Mutations in a minibinder against histidinol-phosphatase

The target was histidinol-phosphatase from Coriobacteriales, possibly a single domain of the enzyme.

Target sequence: MRWGSIHWLGDPGNIMAGAAGAAGTADVPRADPPNSDAGWIDYDADLHVWKNLGVYEVWRRYVDAWCAACESPLDFDVMAHPDLPMRFANEGLAPDFDLAPLWDQMAACAHDTHRRVEVSTAGMRKSVNDYYPTHGLLERFAHAGVPIAFGSDAHRACDICWGIRDAYAFAHSCGYRSFDIPRDAGAWETVSL

Starting binder sequence: MIFISSSEKKAAQAAIKYLEKLYGKGAEIPIRVMYWIDENGDFVYQLYDKETGESDDDEVYVN

Folding the sequences together gives this model.
């Protein structure tokens, strides 16, 4: 079982896949030169990305990279924490535009490429204080018939099981009646909520 | 590693204690969890390596 994730904005088509949300195509992030628009969209140290690009362009580039990962030949099963640019929404970087066209693009892309998406509890432990994806995107995934898997994205053992049972109710409120779990030999089983 | 119990809290606590013993309390862990209720109505937590996506299939039944 493998997750793909988009954390880094840089060259178009940057794709990150694997069991963990590892770094993109760049080496370990370092002090950026003036006017750089490359960086980690979910790290406080890289807020220059948001300042240089603006909220809409961060979202647009994120969705392009996210869809490119879905379309890629990389060997992974689940798109991690969709809606990640919501990370700083309660810190002055909320979308000031209609997300629906971008959300529709993500849902169509995940469906057409047969990817699963994660329902992550990680955002409930951050300032955004919401799931990844938020209700609007998860509802669109549900309408598109995109399968889901749950995760906590825990960094410490005490959080490993954090909030996963509550996330079931959230997914149900968005229209889901089932979710997927991994089985032997790369297989998946669909389980009722 | 798979932790199974008729009590969700006991299954979760067993998984937490296992990881704390393995990596140290408060340490960064390279682990992802999957959760479901099995055909017997038992609560199941399965631990996966984030990097490889593999899981040790050993089962621990928790009373």
């Amino acid at each position: 079982m493998r997750w793909g994730s988009i954390h880094w904005l840089g060259d178009p088509g940057n794709i990150m896949a694997g069991a963990a949300g590892a770094a993109g195509t760049a080496d370990v992030p370092r002090a950026d030169p003036p006017n750089s628009d490359a960086g980690w969209i979910d790290y406080d140290a890289d807020l220059h990305v948001w300042k240089n690009l603006g909220v809409y362009e961060v979202w647009r580039r994120y969705v392009d990279a996210w869809c490119a990962a879905c379309e890629s030949p990389l060997d992974f099963d689940v798109m991690a924490h969709p809606d990640l640019p919501m990370r700083f929404a309660n810190e002055g970087l909320a979308p000031d535009f209609d997300l629906a066209p971008l959300w529709d693009q993500m849902a169509a892309c995940a469906h057409d490429t047969h990817r699963r998406v994660e329902v992550s509890t990680a955002g409930m432990r951050k300032s955004v204080n919401d799931y990844y994806p938020t209700h609007g995107l998860l509802e669109r995934f549900a309408h598109a018939g995109v399968p889901i898997a749950f995760g906590s994205d825990a960094h410490r053992a005490c959080d490993i099981c954090w909030g996963i049972r509550d996330a079931y109710a959230f997914a149900h409120s968005c229209g889901y009646r089932s979710f997927d779990i991994p089985r032997d030999a790369g297989a998946w089983e669909t389980v009722s909520l | 590693m798979i932790f199974i119990s008729s009590s969700e809290k006991k299954a979760a606590q067993a998984a937490i204690k296992y990881l704390e013993k393995l990596y140290g309390k408060g340490a960064e862990i390279p682990i992802r969890v999957m959760y479901w209720i099995d055909e017997n109505g038992d609560f199941v937590y399965q631990l996966y390596d984030k990097e490889t996506g593999e899981s040790d299939d050993d089962e621990v039944y928790v009373n």

Every structure and binding outcome described here was computed, and none was measured.

The first design, p.Glu8Ala, was predicted to be deleterious. Glu8, in the binder's first helix, had formed a salt bridge with target Arg165, and with alanine there the complex could not be modelled reliably. A methyl group has neither the charge nor the reach of glutamate, which may explain the loss. The starting binder remained the incumbent, the best design so far.

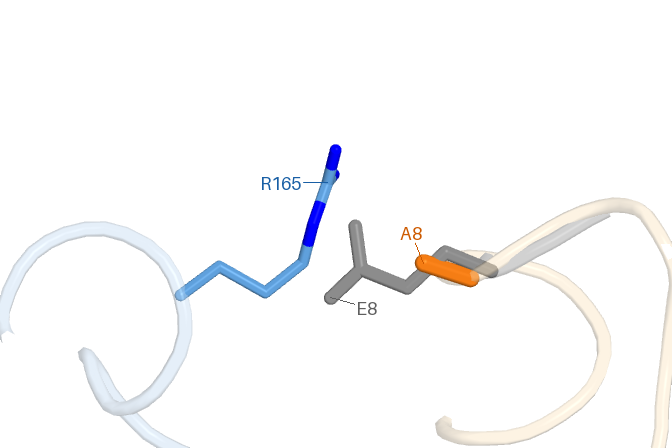
Binder p.Glu8Ala near target Arg165, with the old side chain in gray, the new one in orange and target residues in blue. In every panel, a dashed line is a polar contact in that particular model; the text follows the consensus of the predictions, so the two can differ.

The mutation p.Trp36Val was also predicted to be deleterious. From the binder's second strand, Trp36 had rested against target Phe179, Ile181 and Arg183. The valine design yielded no trustworthy binding mode, perhaps because so small a side chain could not cover the surface spanned by an indole. Tryptophan stayed.

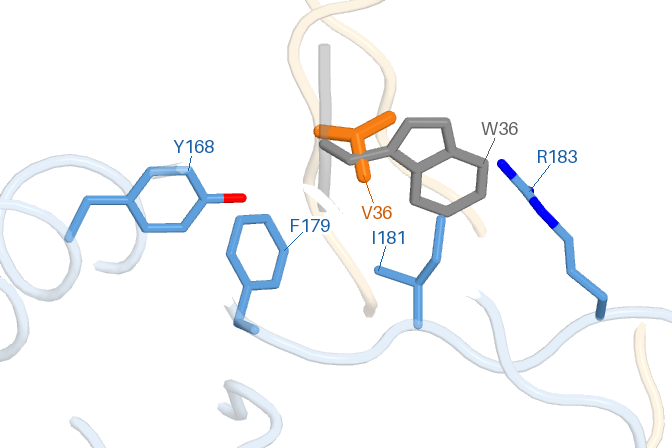
Binder p.Trp36Val with target Tyr168, Phe179, Ile181 and Arg183.

On the same strand, p.Met34Ile had a neutral predicted effect. Methionine had lain against target Met1, Trp3 and Pro182, whereas isoleucine kept only Pro182 as the binder shifted. The shorter, branched side chain was apparently tolerated in this arrangement, but it was not adopted.

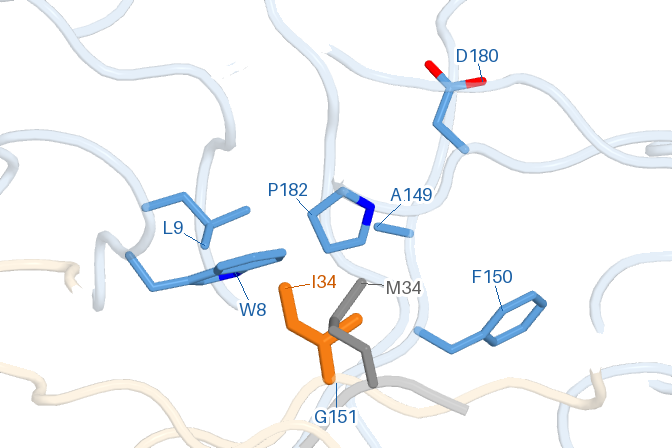
Binder p.Met34Ile with target residues including Phe150, Asp180 and Pro182.

For p.Asp49Asn, in the binder's third strand, the prediction was neutral. Neither the acid nor the amide made a consistent contact with the target. The binder moved, and its Ile29 stopped packing against target His155 while its Lys50 lost a hydrogen bond to the backbone of target Ala154. These losses had no evident cost, and the incumbent stood.

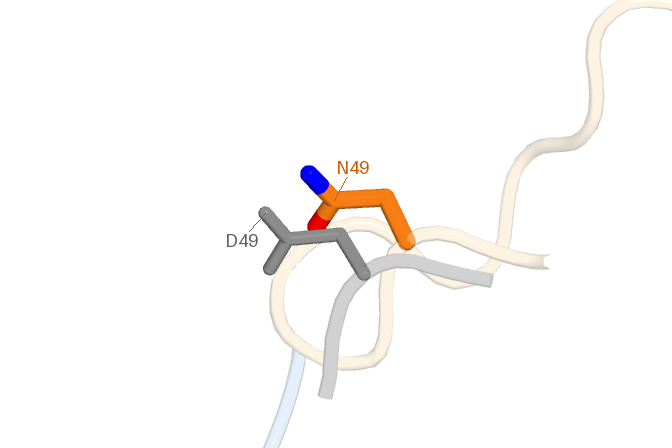
Binder p.Asp49Asn, with no target residue near enough to be drawn.

The design with p.Phe43Leu came out neutral in the prediction. Phe43, also in the third strand, had only grazed target Arg165, while leucine settled against target Ile164. As the binder shifted, its Glu8 gained hydrogen bonds to the backbone of target Gly163 and Ile164, but its Ala12, Leu19 and Glu28 lost contacts with target Cys161, Ile160 and His155, respectively. Gains and losses may have cancelled, and phenylalanine was retained.

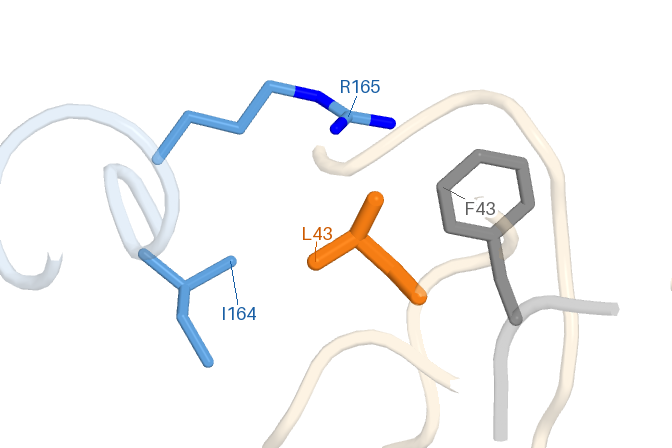
Binder p.Phe43Leu with target Ile164 and Arg165.

A charge reversal in a binder loop, p.Glu51Arg, was predicted to be neutral. Glutamate had brushed target Ala20, and arginine found no lasting partner, although binder Glu8 gained packing against target Arg165. Charge seemed to matter little at this peripheral position, and the incumbent was unchanged.

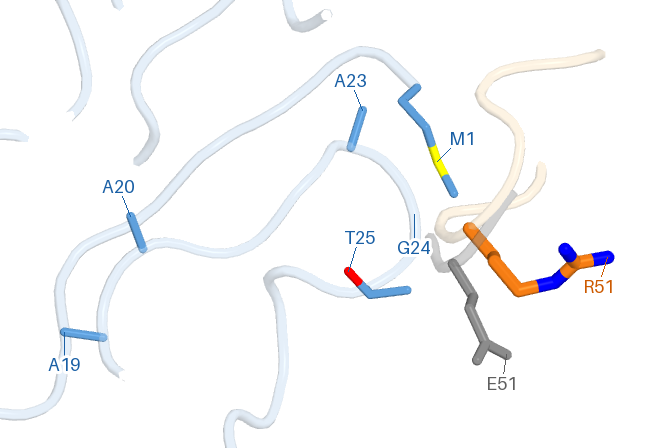
Binder p.Glu51Arg with target Met1, Ala20 and nearby loop residues.

The mutation p.Arg32Trp was predicted to be beneficial. In the binder's second strand, arginine had packed against target Trp3 and formed a salt bridge with target Glu118. Tryptophan gave up that charge pair and lay against Trp3, Glu118 and Asp153, suggesting that a broad, rigid ring suited the site better than a flexible cation. The binder also repositioned, bringing its Glu8 against target Trp162 and Gly163, with a hydrogen bond to the Gly163 backbone. Meanwhile, binder Ala12, Leu19 and Ile29 lost packing against target Cys161, Ile160 and His155, respectively. The benefit may therefore have involved the whole rearrangement. This design became the incumbent.

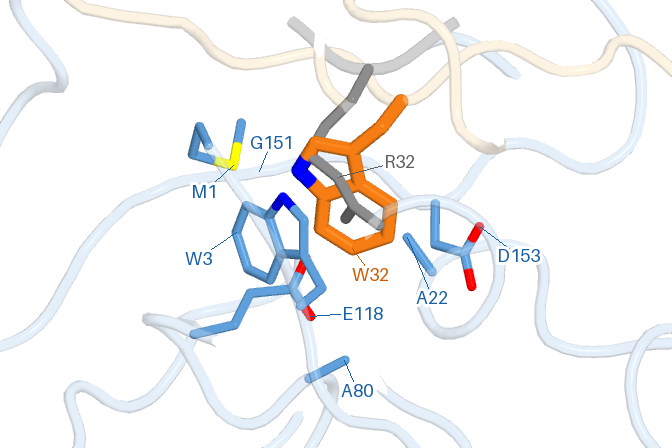
Binder p.Arg32Trp with target residues including Trp3, Glu118 and Asp153.

On that background, p.Lys50Ala was computed to be neutral. Lys50, in a binder loop, now formed a salt bridge with target Asp153, whereas alanine made only glancing contact with target Ala23, Gly24 and Thr25. The bridge seemed dispensable, as charge pairs can be when water competes for both partners. With nothing gained, lysine stayed.

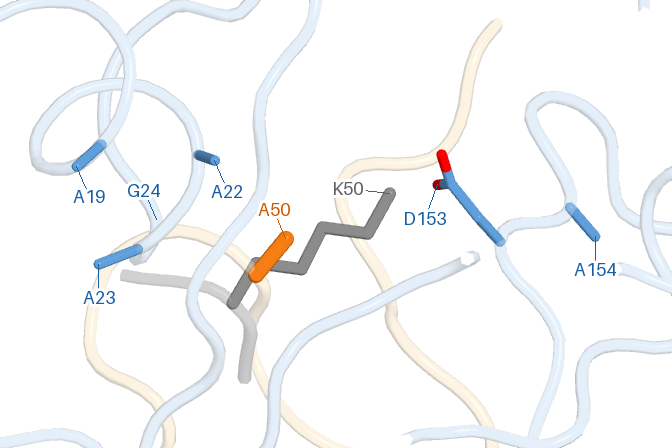
Binder p.Lys50Ala with target residues including Ala23, Gly24 and Asp153.

The prediction for p.Tyr35Phe was strongly deleterious. In the incumbent, this second-strand tyrosine hydrogen-bonded to target Thr121, packed against Thr121, Phe150, Gly151 and Ile164, and paired its backbone with that of Phe150. Removing the hydroxyl left no dependable model of the complex. One possible reading was that a bulky ring fitted here only when its tip could satisfy a polar partner. The mutation was discarded.

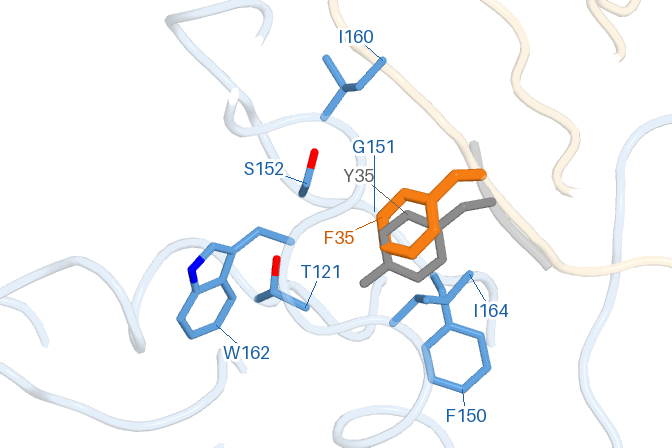
Binder p.Tyr35Phe with target residues including Thr121, Phe150, Gly151 and Ile164.

In the loop before the binder's second strand, p.Ala27Val was predicted to be neutral. Alanine had lightly touched target His155, Arg156 and Ala157, and valine just skimmed the first two. The added bulk found no real surface to bury, and the incumbent held.

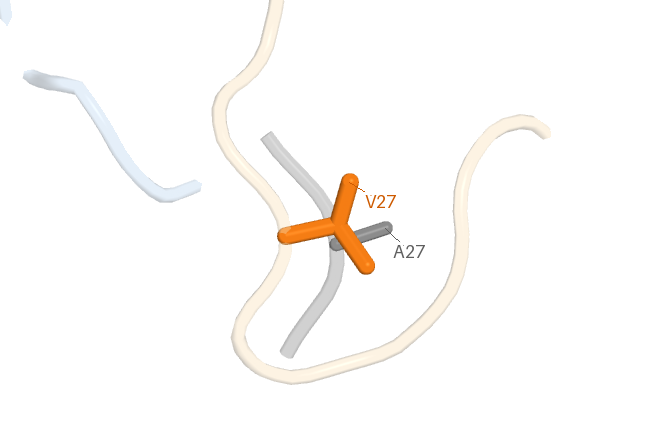
Binder p.Ala27Val, with no target residue within drawing distance.

The design carrying p.Met34Leu gave a deleterious prediction. Binder Met34 by now reached target Trp188 as well as Met1, Trp3 and Pro182, and leucine kept all but Trp188. Elsewhere, binder Ala12 regained target Cys161, but binder Glu8 left target Trp162, and binder Tyr45 lost both its packing against target Ile160 and its hydrogen bond to the Cys161 backbone. Methionine's long, flexible chain may have mattered once Trp188 was within reach. The neutral isoleucine result came before p.Arg32Trp, so the two substitutions were not directly comparable. Methionine was kept.

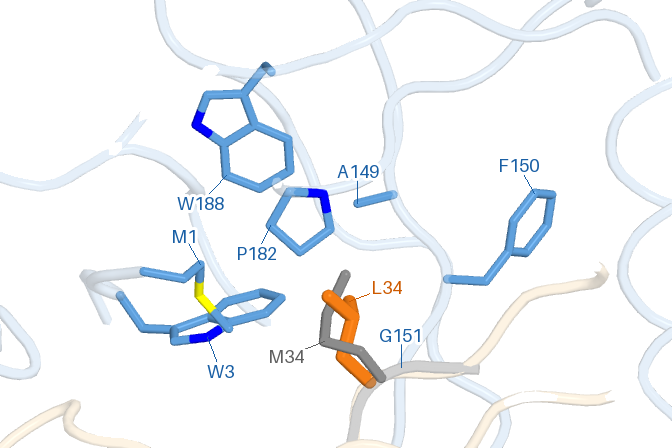
Binder p.Met34Leu with target residues including Met1, Trp3, Pro182 and Trp188.

The mutation p.Tyr35Thr was predicted to be beneficial. Threonine preserved the backbone pairing with target Phe150 and the packing against Phe150 and Gly151, while giving up Thr121 and Ile164. Binder Val33 gained contact with target Ser152, although binder Trp36 lost target Phe179, binder Tyr45 lost target Ile164, and binder Glu28 came near the like-charged target Asp27. Tyrosine's hydrogen bond to Thr121 was thus not essential in itself. A small, strand-favoring residue may have let the strands sit together more easily, without burying a ring that lacked a polar tip, as phenylalanine might have done. This design replaced the incumbent.

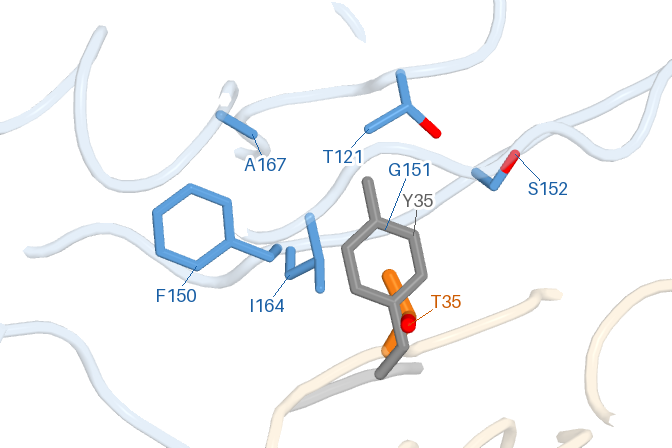
Binder p.Tyr35Thr with target residues including Thr121, Phe150, Gly151 and Ser152.

For p.Ile29Asn, the predicted effect was beneficial. Isoleucine, in the loop leading into the binder's second strand, had made a backbone-to-backbone hydrogen bond with target His155 and packed against Arg156 and Ala157. Asparagine lost that packing but kept the backbone bond and added a side-chain hydrogen bond to the His155 backbone. Binder Glu28 also moved away from target Asp27. Both the polar fit and the relief of repulsion could have helped, and the mutation joined the incumbent.

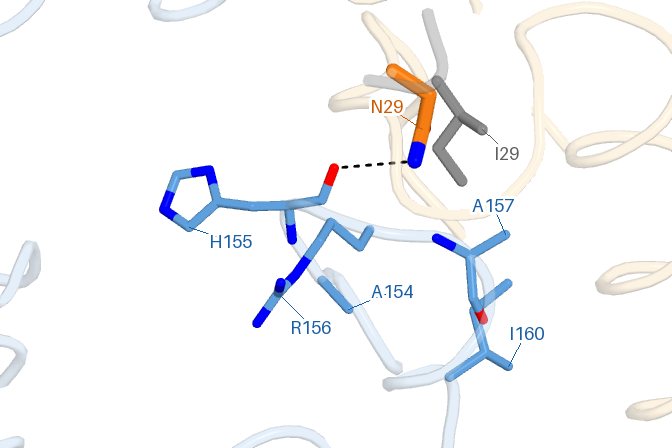
Binder p.Ile29Asn with target residues including His155, Arg156 and Ala157.

In the first helix, p.Glu8Lys was predicted to be strongly deleterious. Binder Glu8 now lay against target Trp162, Gly163 and Ile164, hydrogen-bonding to the backbone of the latter two. With lysine, no reliable complex emerged. A carboxylate can accept hydrogen bonds from backbone amides, which neither lysine nor alanine side chains can do, and a positive charge may also have been unwelcome near target Arg165. Glutamate remained.

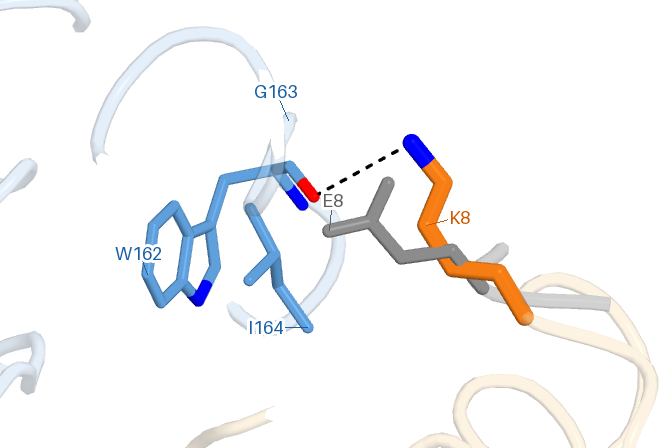
Binder p.Glu8Lys with target Trp162, Gly163 and Ile164.

The loop mutation p.Thr52Asp was predicted to be deleterious. Binder Thr52 had made only faint contact with target Met1, aspartate made no persistent contact, and binder Val33 lost its packing against target Ser152. These small changes did not clearly explain the result. Threonine was retained.

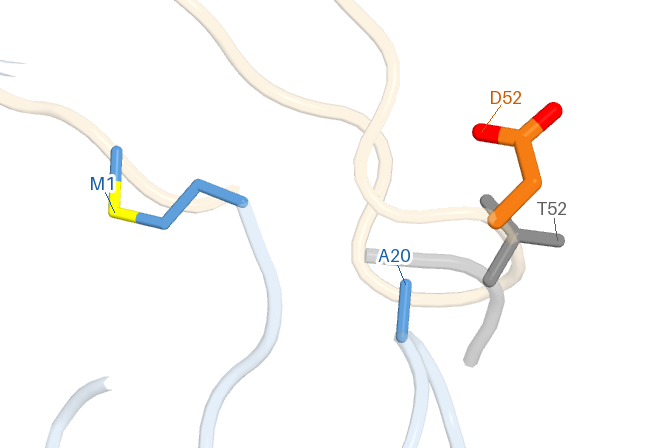
Binder p.Thr52Asp with target Met1 and Ala20.

The best design overall combined p.Arg32Trp, p.Tyr35Thr and p.Ile29Asn. It was predicted to be far better than the starting binder, and its interface was modelled with confidence.

Final binder sequence: MIFISSSEKKAAQAAIKYLEKLYGKGAENPIWVMTWIDENGDFVYQLYDKETGESDDDEVYVN

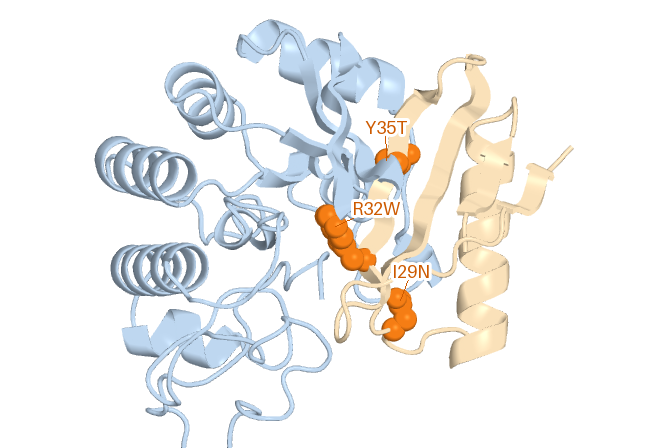
The final complex, with the target in pale blue, the binder in pale orange and side chains that differ from the start as orange spheres.

Against this target, the predictions favored a binder strand paired with the target backbone, from binder Thr35 to target Phe150 and from binder Val33 to target Ser152, with binder Asn29 extending the hydrogen bonding to target His155. Along this stretch they favored a polar amide at position 29, a small threonine at 35 and large side chains at 32, 34 and 36. In the final model, binder Trp32 met target Ile6 and Asp153, Met34 met Pro182 and Trp188, and Trp36 met Ile181 and Pro182. They also favored glutamate at binder position 8, facing the backbone of target Gly163 and Ile164. Binder Ile16, Ile37 and Tyr45 added packing across target Ala157 to Tyr168, though these positions were never varied.

The predictions disfavored alanine or lysine at binder position 8, phenylalanine at 35, valine at 36, aspartate at 52, and leucine at 34 once Trp32 was present. The substitutions tried at 27, 43, 49, 50 and 51 made little predicted difference. Salt bridges to target Glu118 and Asp153 appeared expendable, while backbone hydrogen bonds and well-fitted packing seemed to carry the interface.